The target is a helix-turn-helix protein from Xanthobacteraceae, possibly a single domain of it.

Target sequence: MQFPPVSVRQIAAACALLGLTRSELSARAGVEDAILAGLDRAPPDDILIETLRQTLEAAGVDFIDGGAPGVRLRPPPEGLRADQLNASNDG

Starting minibinder sequence: SEAEVEKALKELKGKSKEELRRIFLKNMPPLRAAAEAASGPAAEKLAEIIRVVHASSNLSEVIKILNQ

Modelled complex:
């Protein structure tokens, strides 16, 4: 079973985009703060990473997979394009 | 609901470590939601299992909790 890899750096970037502190991520994800503090030192387990990914996606980010990994704020619903004036950010 | 959490715990109890890992990878959001939505001994047990999984992925400890 494979999941797209999400790196600790992508998680940090997602938090920065959302303005979430580590404590806020801890509360939202249901993951102890001490565990989050240790992410930089050792690769976390896949299950922990997936929980953090899902929490941050629910908060409004997309993790970009493939050859150019990254993270961005979730775009508006499909059907709106940049070359057409998007509906206002009502979703 | 508490009944759905009890059913989930019974399903988990019969699984190997490898099966549990796959289940948690695929199903953590509904499991977490179920534990948070219910209040009772089954919900408390599921919440403890989830905490153990996130802290260490110690599936031996998860099996121990499931057998309590």
């Amino acid at each position: 079973m494979q999941f797209p890899p999400v790196s600790v750096r992508q998680i940090a970037a997602a938090c920065a985009l959302l303005g979430l502190t580590r404590s806020e991520l801890s509360a939202r994800a249901g993951v102890e703060d001490a565990i989050l503090a240790g992410l930089d030192r050792a690769p976390p387990d896949d299950i922990l990473i997936e929980t953090l990914r899902q929490t941050l996606e629910a908060a409004g980010v997309d993790f970009i997979d493939g050859g150019a990994p990254g993270v961005r704020l979730r775009p508006p619903p499909e059907g709106l394009r940049a070359d057409q004036l998007n509906a206002s950010n009502d979703g | 609901s508490e009944a759905e959490v009890e059913k989930a715990l019974k399903e988990l109890k019969g699984k190997s470590k490898e099966e549990l890992r796959r289940i948690f990878l695929k199903n953590m959001p509904p499991l977490r939601a179920a534990a948070e939505a219910a209040s009772g001994p089954a919900a408390e047990k599921l919440a403890e299992i989830i905490r153990v999984v996130h802290a260490s992925s110690n599936l031996s400890e998860v099996i121990k909790i499931l057998n309590q």

All structures and binding changes described here are computational predictions, not experimental observations.

The first mutant, P29->L in helix 2 of the binder, leaves predicted binding about unchanged. Leucine offers a larger nonpolar side chain than proline and generally suits a helix better, but neither the starting design nor the mutant can be placed reliably on the target. The starting design remains the parent, the best design so far and the one from which the next mutant is made.

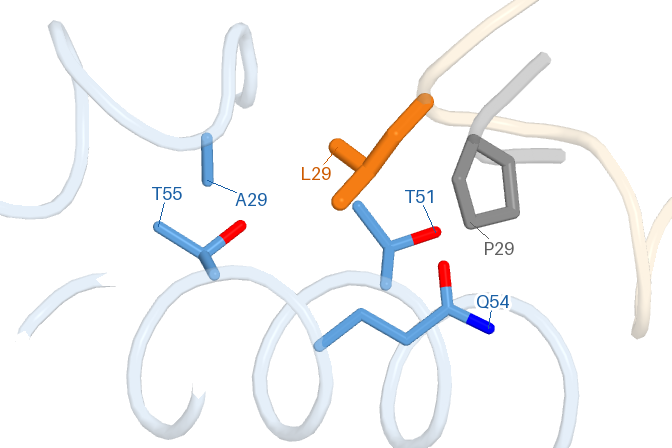
Binder substitution P29->L, with the old side chain in gray, the new one in orange, and target residues A29, T51, Q54 and T55 in blue. Throughout, dashed lines are the polar contacts of just the one model drawn; only those that persist from model to model count as bonds in the text.

R22->A, also in helix 2, is predicted to be tolerated, with no real gain. A long, positively charged side chain shrinks to a methyl group, which makes no consistent contact with the target. The substitution is not kept.

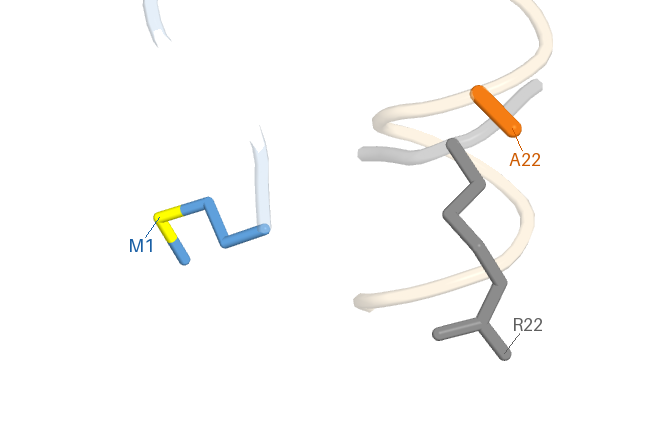
Binder substitution R22->A, shown with target M1.

With K7->E + R32->M, in helices 1 and 2 respectively, computed binding stays roughly level. The glutamate has no lasting partner on the target, whereas the methionine rests against target A29. This nonpolar contact brings no net benefit to the pair, and the parent is retained.

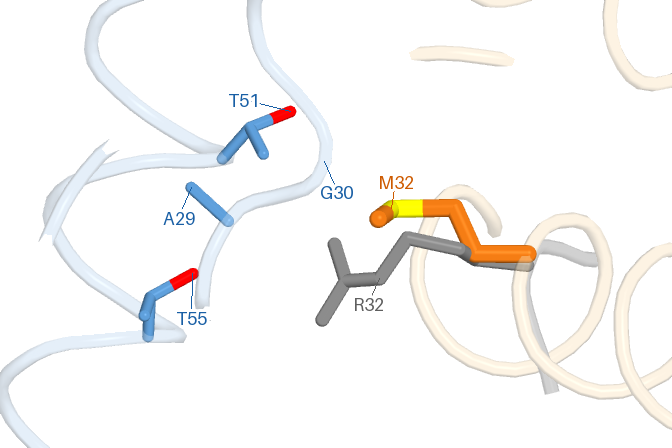
Binder substitution R32->M, with target A29, G30, T51 and T55.

The helix 2 mutant R22->L comes out behind in the prediction and is discarded. Since alanine is tolerated here, loss of the arginine's charge is unlikely to be the whole cause, but there is no dependable model of the complex to show what leucine does differently.

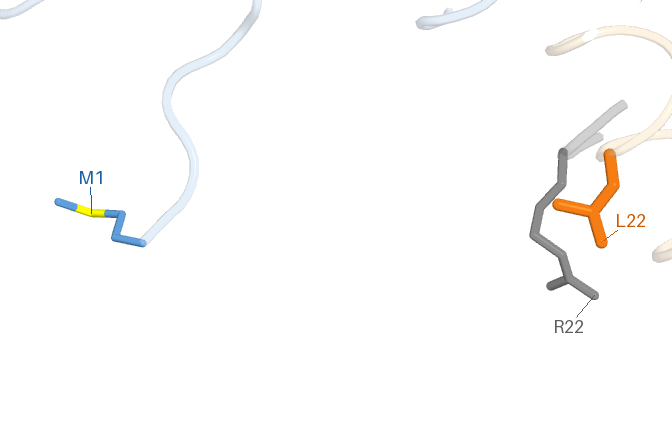
Binder substitution R22->L, shown with target M1.

For S57->T, in the loop after helix 3, predicted binding is reduced. Threonine keeps the hydroxyl and adds a methyl branch close to the backbone. Because the placement of both parent and mutant is uncertain, contacts cannot explain the loss. Serine stays.

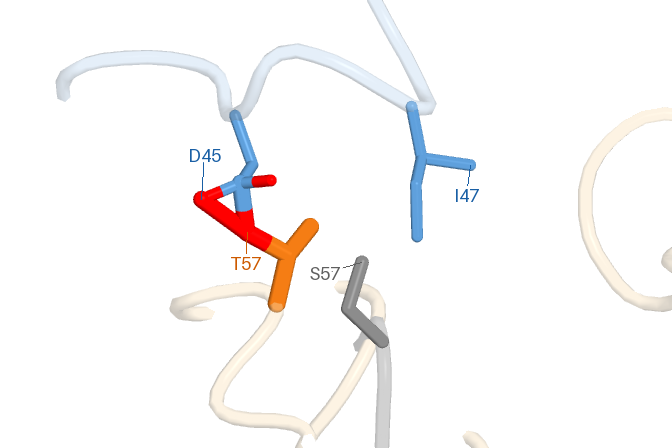
Binder substitution S57->T, with target D45 and I47.

P29->Y + H54->F is predicted to bind worse. It puts tyrosine into helix 2 and phenylalanine into helix 3, but these rings do not settle the binder into a defined position. The cost cannot be assigned to either substitution, and both are dropped.

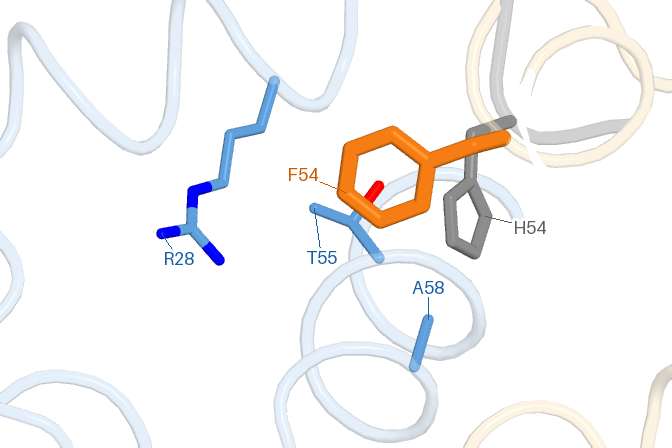
Binder substitution H54->F, with the parent superimposed on the mutant's pose and target R28, T55 and A58 drawn.

K26->R, in helix 2, makes little difference to computed binding. The exchange preserves the positive charge, and the arginine does not engage the target in any persistent way. The starting design is still the parent.

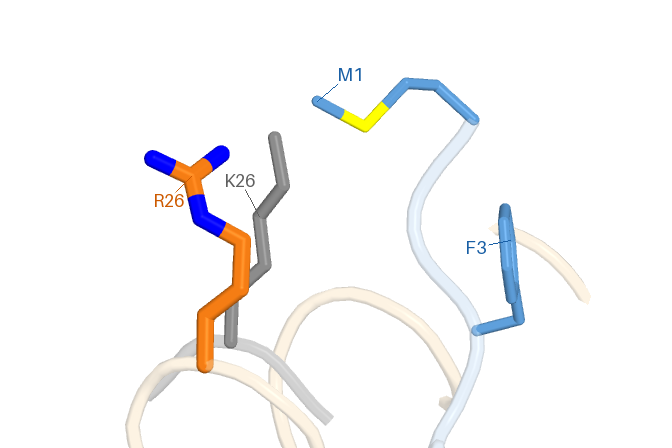
Binder substitution K26->R, with target M1 and F3.

The helix 2 pair L25->K + R32->H comes out ahead in the prediction, and the binder now takes up a defined position. Binder K25 lies against the acidic target residues D46 and E50, forming a salt bridge with D46 and a backbone hydrogen bond to target Q54. About two helical turns along, binder H32 sits against target G30, where the absence of a side chain lets a ring approach the backbone. Both charge complementarity and this close fit may help, though their contributions cannot be separated. This mutant becomes the parent.

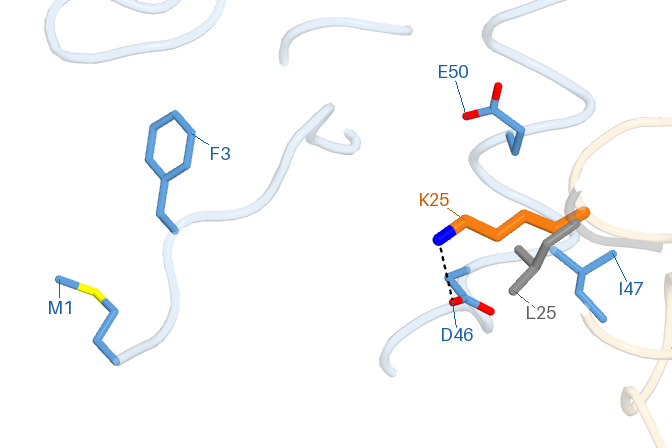
Binder substitution L25->K, with target M1, F3, D46, I47 and E50.

M28->Q, in helix 2, is predicted to be severely damaging. The parent's methionine leans on target T51, whereas the mutant has no reliable binding position at all. Glutamine is similar in length but ends in a polar amide that is costly to bury, which suggests that this site depends on nonpolar character. Methionine is retained.

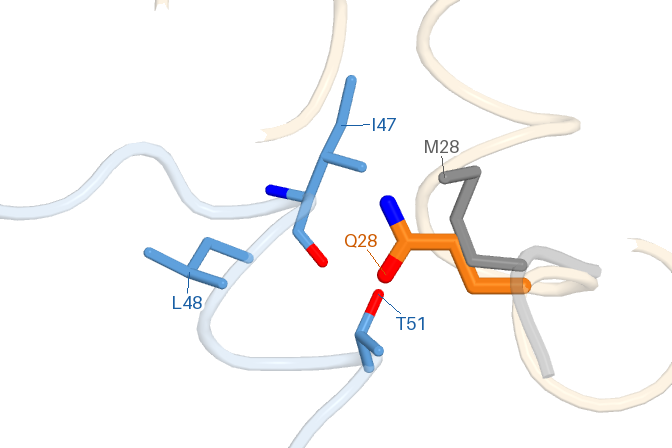
Binder substitution M28->Q, with the mutant superimposed on the parent's pose and target I47, L48 and T51 drawn.

With H54->Y, in helix 3, computed binding goes down. The parent's histidine nestles among target V31, L48 and T51 and hydrogen bonds to the backbone of target G30. Tyrosine touches the same side chains but hydrogen bonds to target T51 instead. The longer ring probably fits this site less well than the compact imidazole, and it is not carried forward.

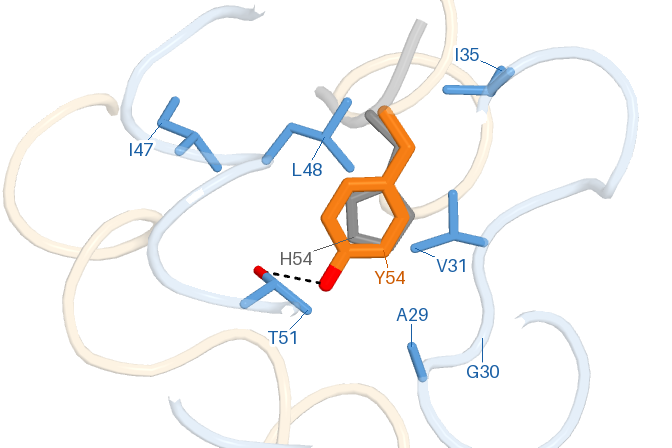
Binder substitution H54->Y, with target A29, G30, V31, I35, I47, L48 and T51.

When P29->L is made in the current parent, predicted binding is improved. Leucine keeps the proline's contacts with target T51 and Q54 and also reaches target A29. Nearby in helix 2, binder M28 gains contact with target I47, while binder K25 loses its backbone hydrogen bond to target Q54. The added nonpolar packing appears to outweigh that loss. The same substitution is neutral in the starting design, so its value probably depends on the helix already being seated on the target. The mutant becomes the parent.

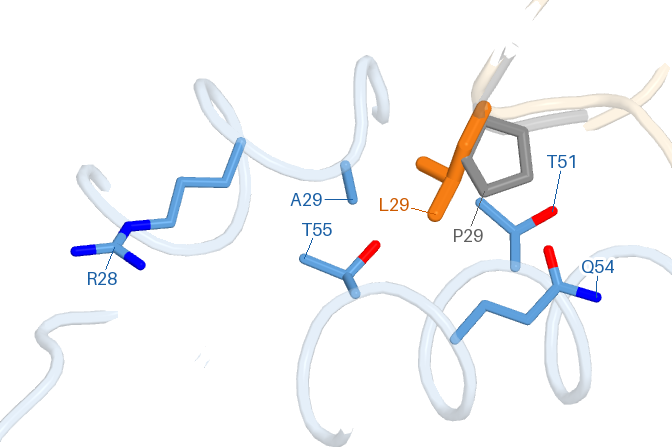
Binder substitution P29->L, with target R28, A29, T51, Q54 and T55.

A3->P + K25->Y is predicted to be advantageous. Binder position 3, in helix 1, has no stable target contact with either residue. At position 25, tyrosine gives up the salt bridge to target D46 but still lies against D46 and E50, and it adds contact with target I47. A ring that covers this nonpolar side chain may be worth more than an exposed charge pair. That makes tyrosine the likelier source of the gain, although it is not tested alone. Both substitutions are carried forward.

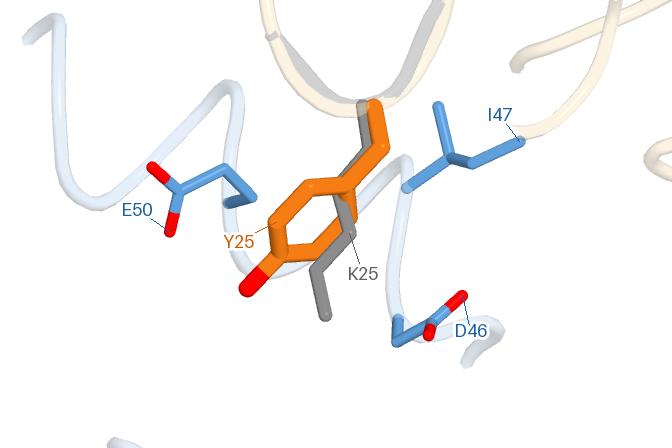
Binder substitution K25->Y, with target D46, I47 and E50.

The helix 3 mutant R51->N is predicted to bind far worse. Arginine lies against target E32, whereas the shorter, neutral asparagine holds no regular contact. The binder also shifts on the target, and binder R21 loses its salt bridge with target D46. Although no salt bridge to E32 is modelled, a long, positive side chain beside this glutamate may help to orient the whole binder. The parent keeps its arginine.

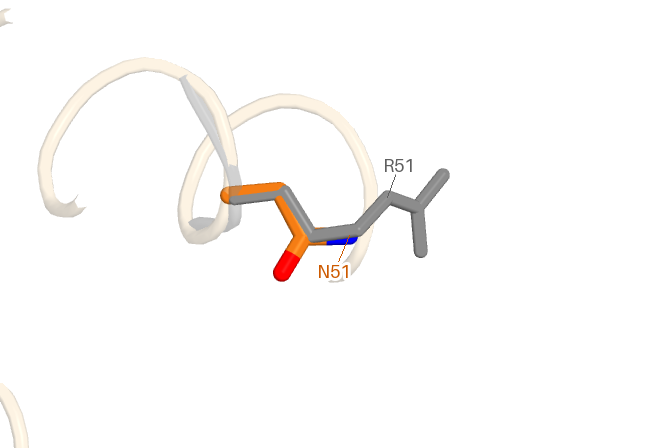
Binder substitution R51->N, with the parent superimposed on the mutant's pose and no target residue near enough to draw.

With E4->I, in helix 1, computed binding goes up. Neither residue makes sustained contact with the target, so the interface does not explain the result. An indirect effect on the binder's fold or net charge is possible but speculative. The mutant becomes the parent.

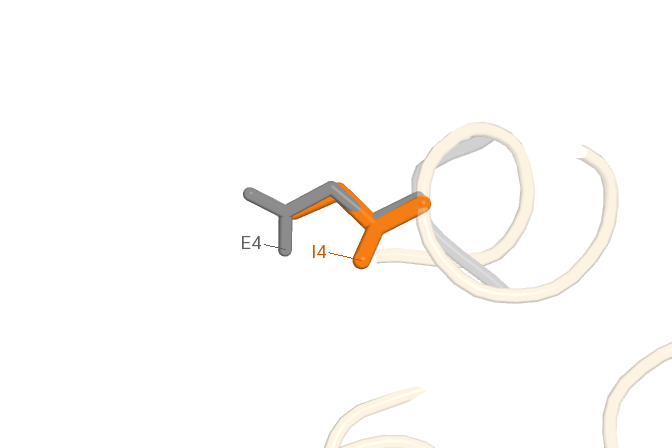
Binder substitution E4->I, with no target residue near enough to draw.

H54->W, in helix 3, comes out far behind in the prediction. Tryptophan retains the histidine's contacts with target V31, L48 and T51, reaches target I47, and makes a hydrogen bond to the backbone of target G30 that the current parent lacks. However, binder R51 loses touch with target E32. The bulky indole may disturb the seating of helix 3, so that added local contact comes at the expense of the overall fit. Histidine stays.

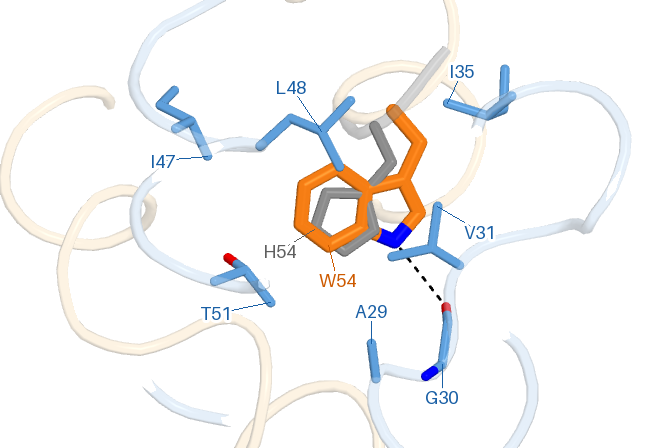
Binder substitution H54->W, with target A29, G30, V31, I35, I47, L48 and T51.

For H32->K + S57->K, in helix 2 and the loop after helix 3, predicted binding is sharply reduced. In the parent, H32 rests on target G30, and S57 touches and hydrogen bonds to target D45. The mutant can no longer be positioned with confidence. Lysine might seem a natural partner for aspartate, but its long, flexible chain may be a poor replacement at such close contacts. Either substitution or both could be responsible, and neither is kept.

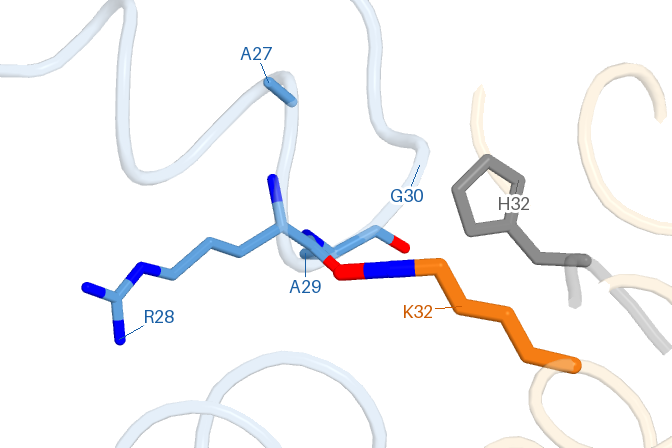
Binder substitution H32->K, with target A27, R28, A29 and G30.

Y25->W, in helix 2, is predicted to be highly damaging. Tyrosine spans target D46, I47 and E50, whereas the tryptophan mutant has no well-defined binding position. Since both lysine and tyrosine are accommodated here, the broader indole may simply be the wrong shape for this surface. The parent is retained.

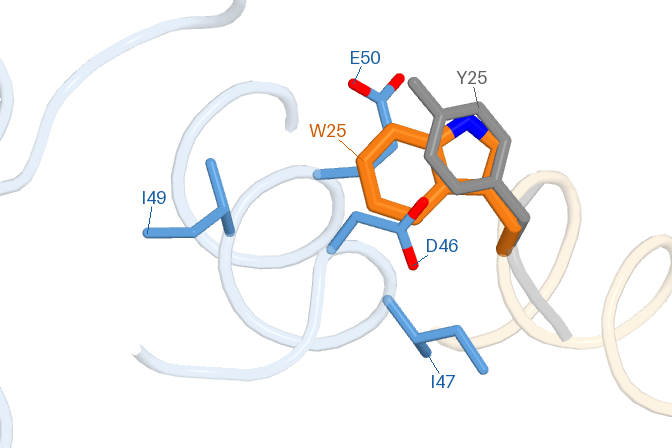
Binder substitution Y25->W, with the mutant superimposed on the parent's pose and target D46, I47, I49 and E50 drawn.

The best design overall carries A3->P + E4->I + L25->Y + P29->L + R32->H relative to the start. It is predicted to bind far better than the starting design, and its interface is modelled with confidence.

Final sequence: SEPIVEKALKELKGKSKEELRRIFYKNMLPLHAAAEAASGPAAEKLAEIIRVVHASSNLSEVIKILNQ

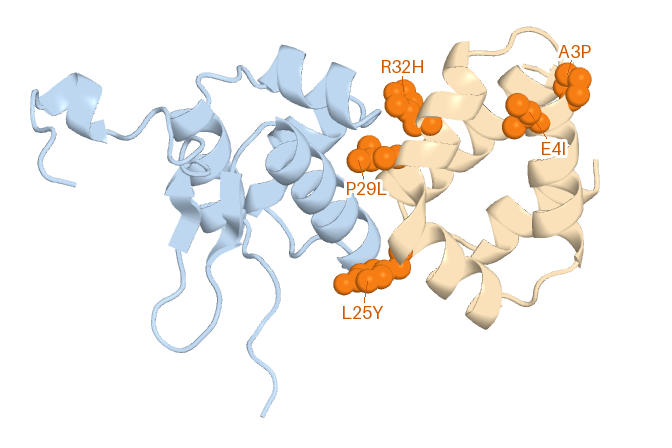
The whole final complex, with the target in pale blue, the binder in pale orange, and the side chains that differ from the start as orange spheres.

Against this target, the predictions favor a binder that covers the patch around target I47 and T51 with nonpolar and aromatic side chains from helices 2 and 3. Binder F24, Y25, M28 and V53 gather around target I47, and M28 also meets target T51. Binder L29 extends the packing across target A29, T51, Q54 and T55. Of the residues tried, tyrosine is preferred at binder position 25, methionine at 28 and leucine at 29. Compact histidine rings suit position 32, against target G30, and position 54, among target V31, L48 and T51, although the support for H32 comes only from paired substitutions.

Around this core, the favored design meets the target's polar residues with complementary groups. Binder R21 forms salt bridges with target D45 and D46, the small hydroxyl side chain of binder S57 hydrogen bonds to target D45, and the long binder R51 reaches target E32. Binder K26 adds a backbone hydrogen bond to target Q54. Away from the interface, isoleucine is favored at binder position 4 for reasons the contacts do not reveal.

The predictions argue against a polar amide at binder position 28, a short neutral residue at 51, tryptophan at 25, larger rings at 54, and lysines at 32 and 57 together. They favor side chains matched to each site in size and polarity over those that merely touch more of the target.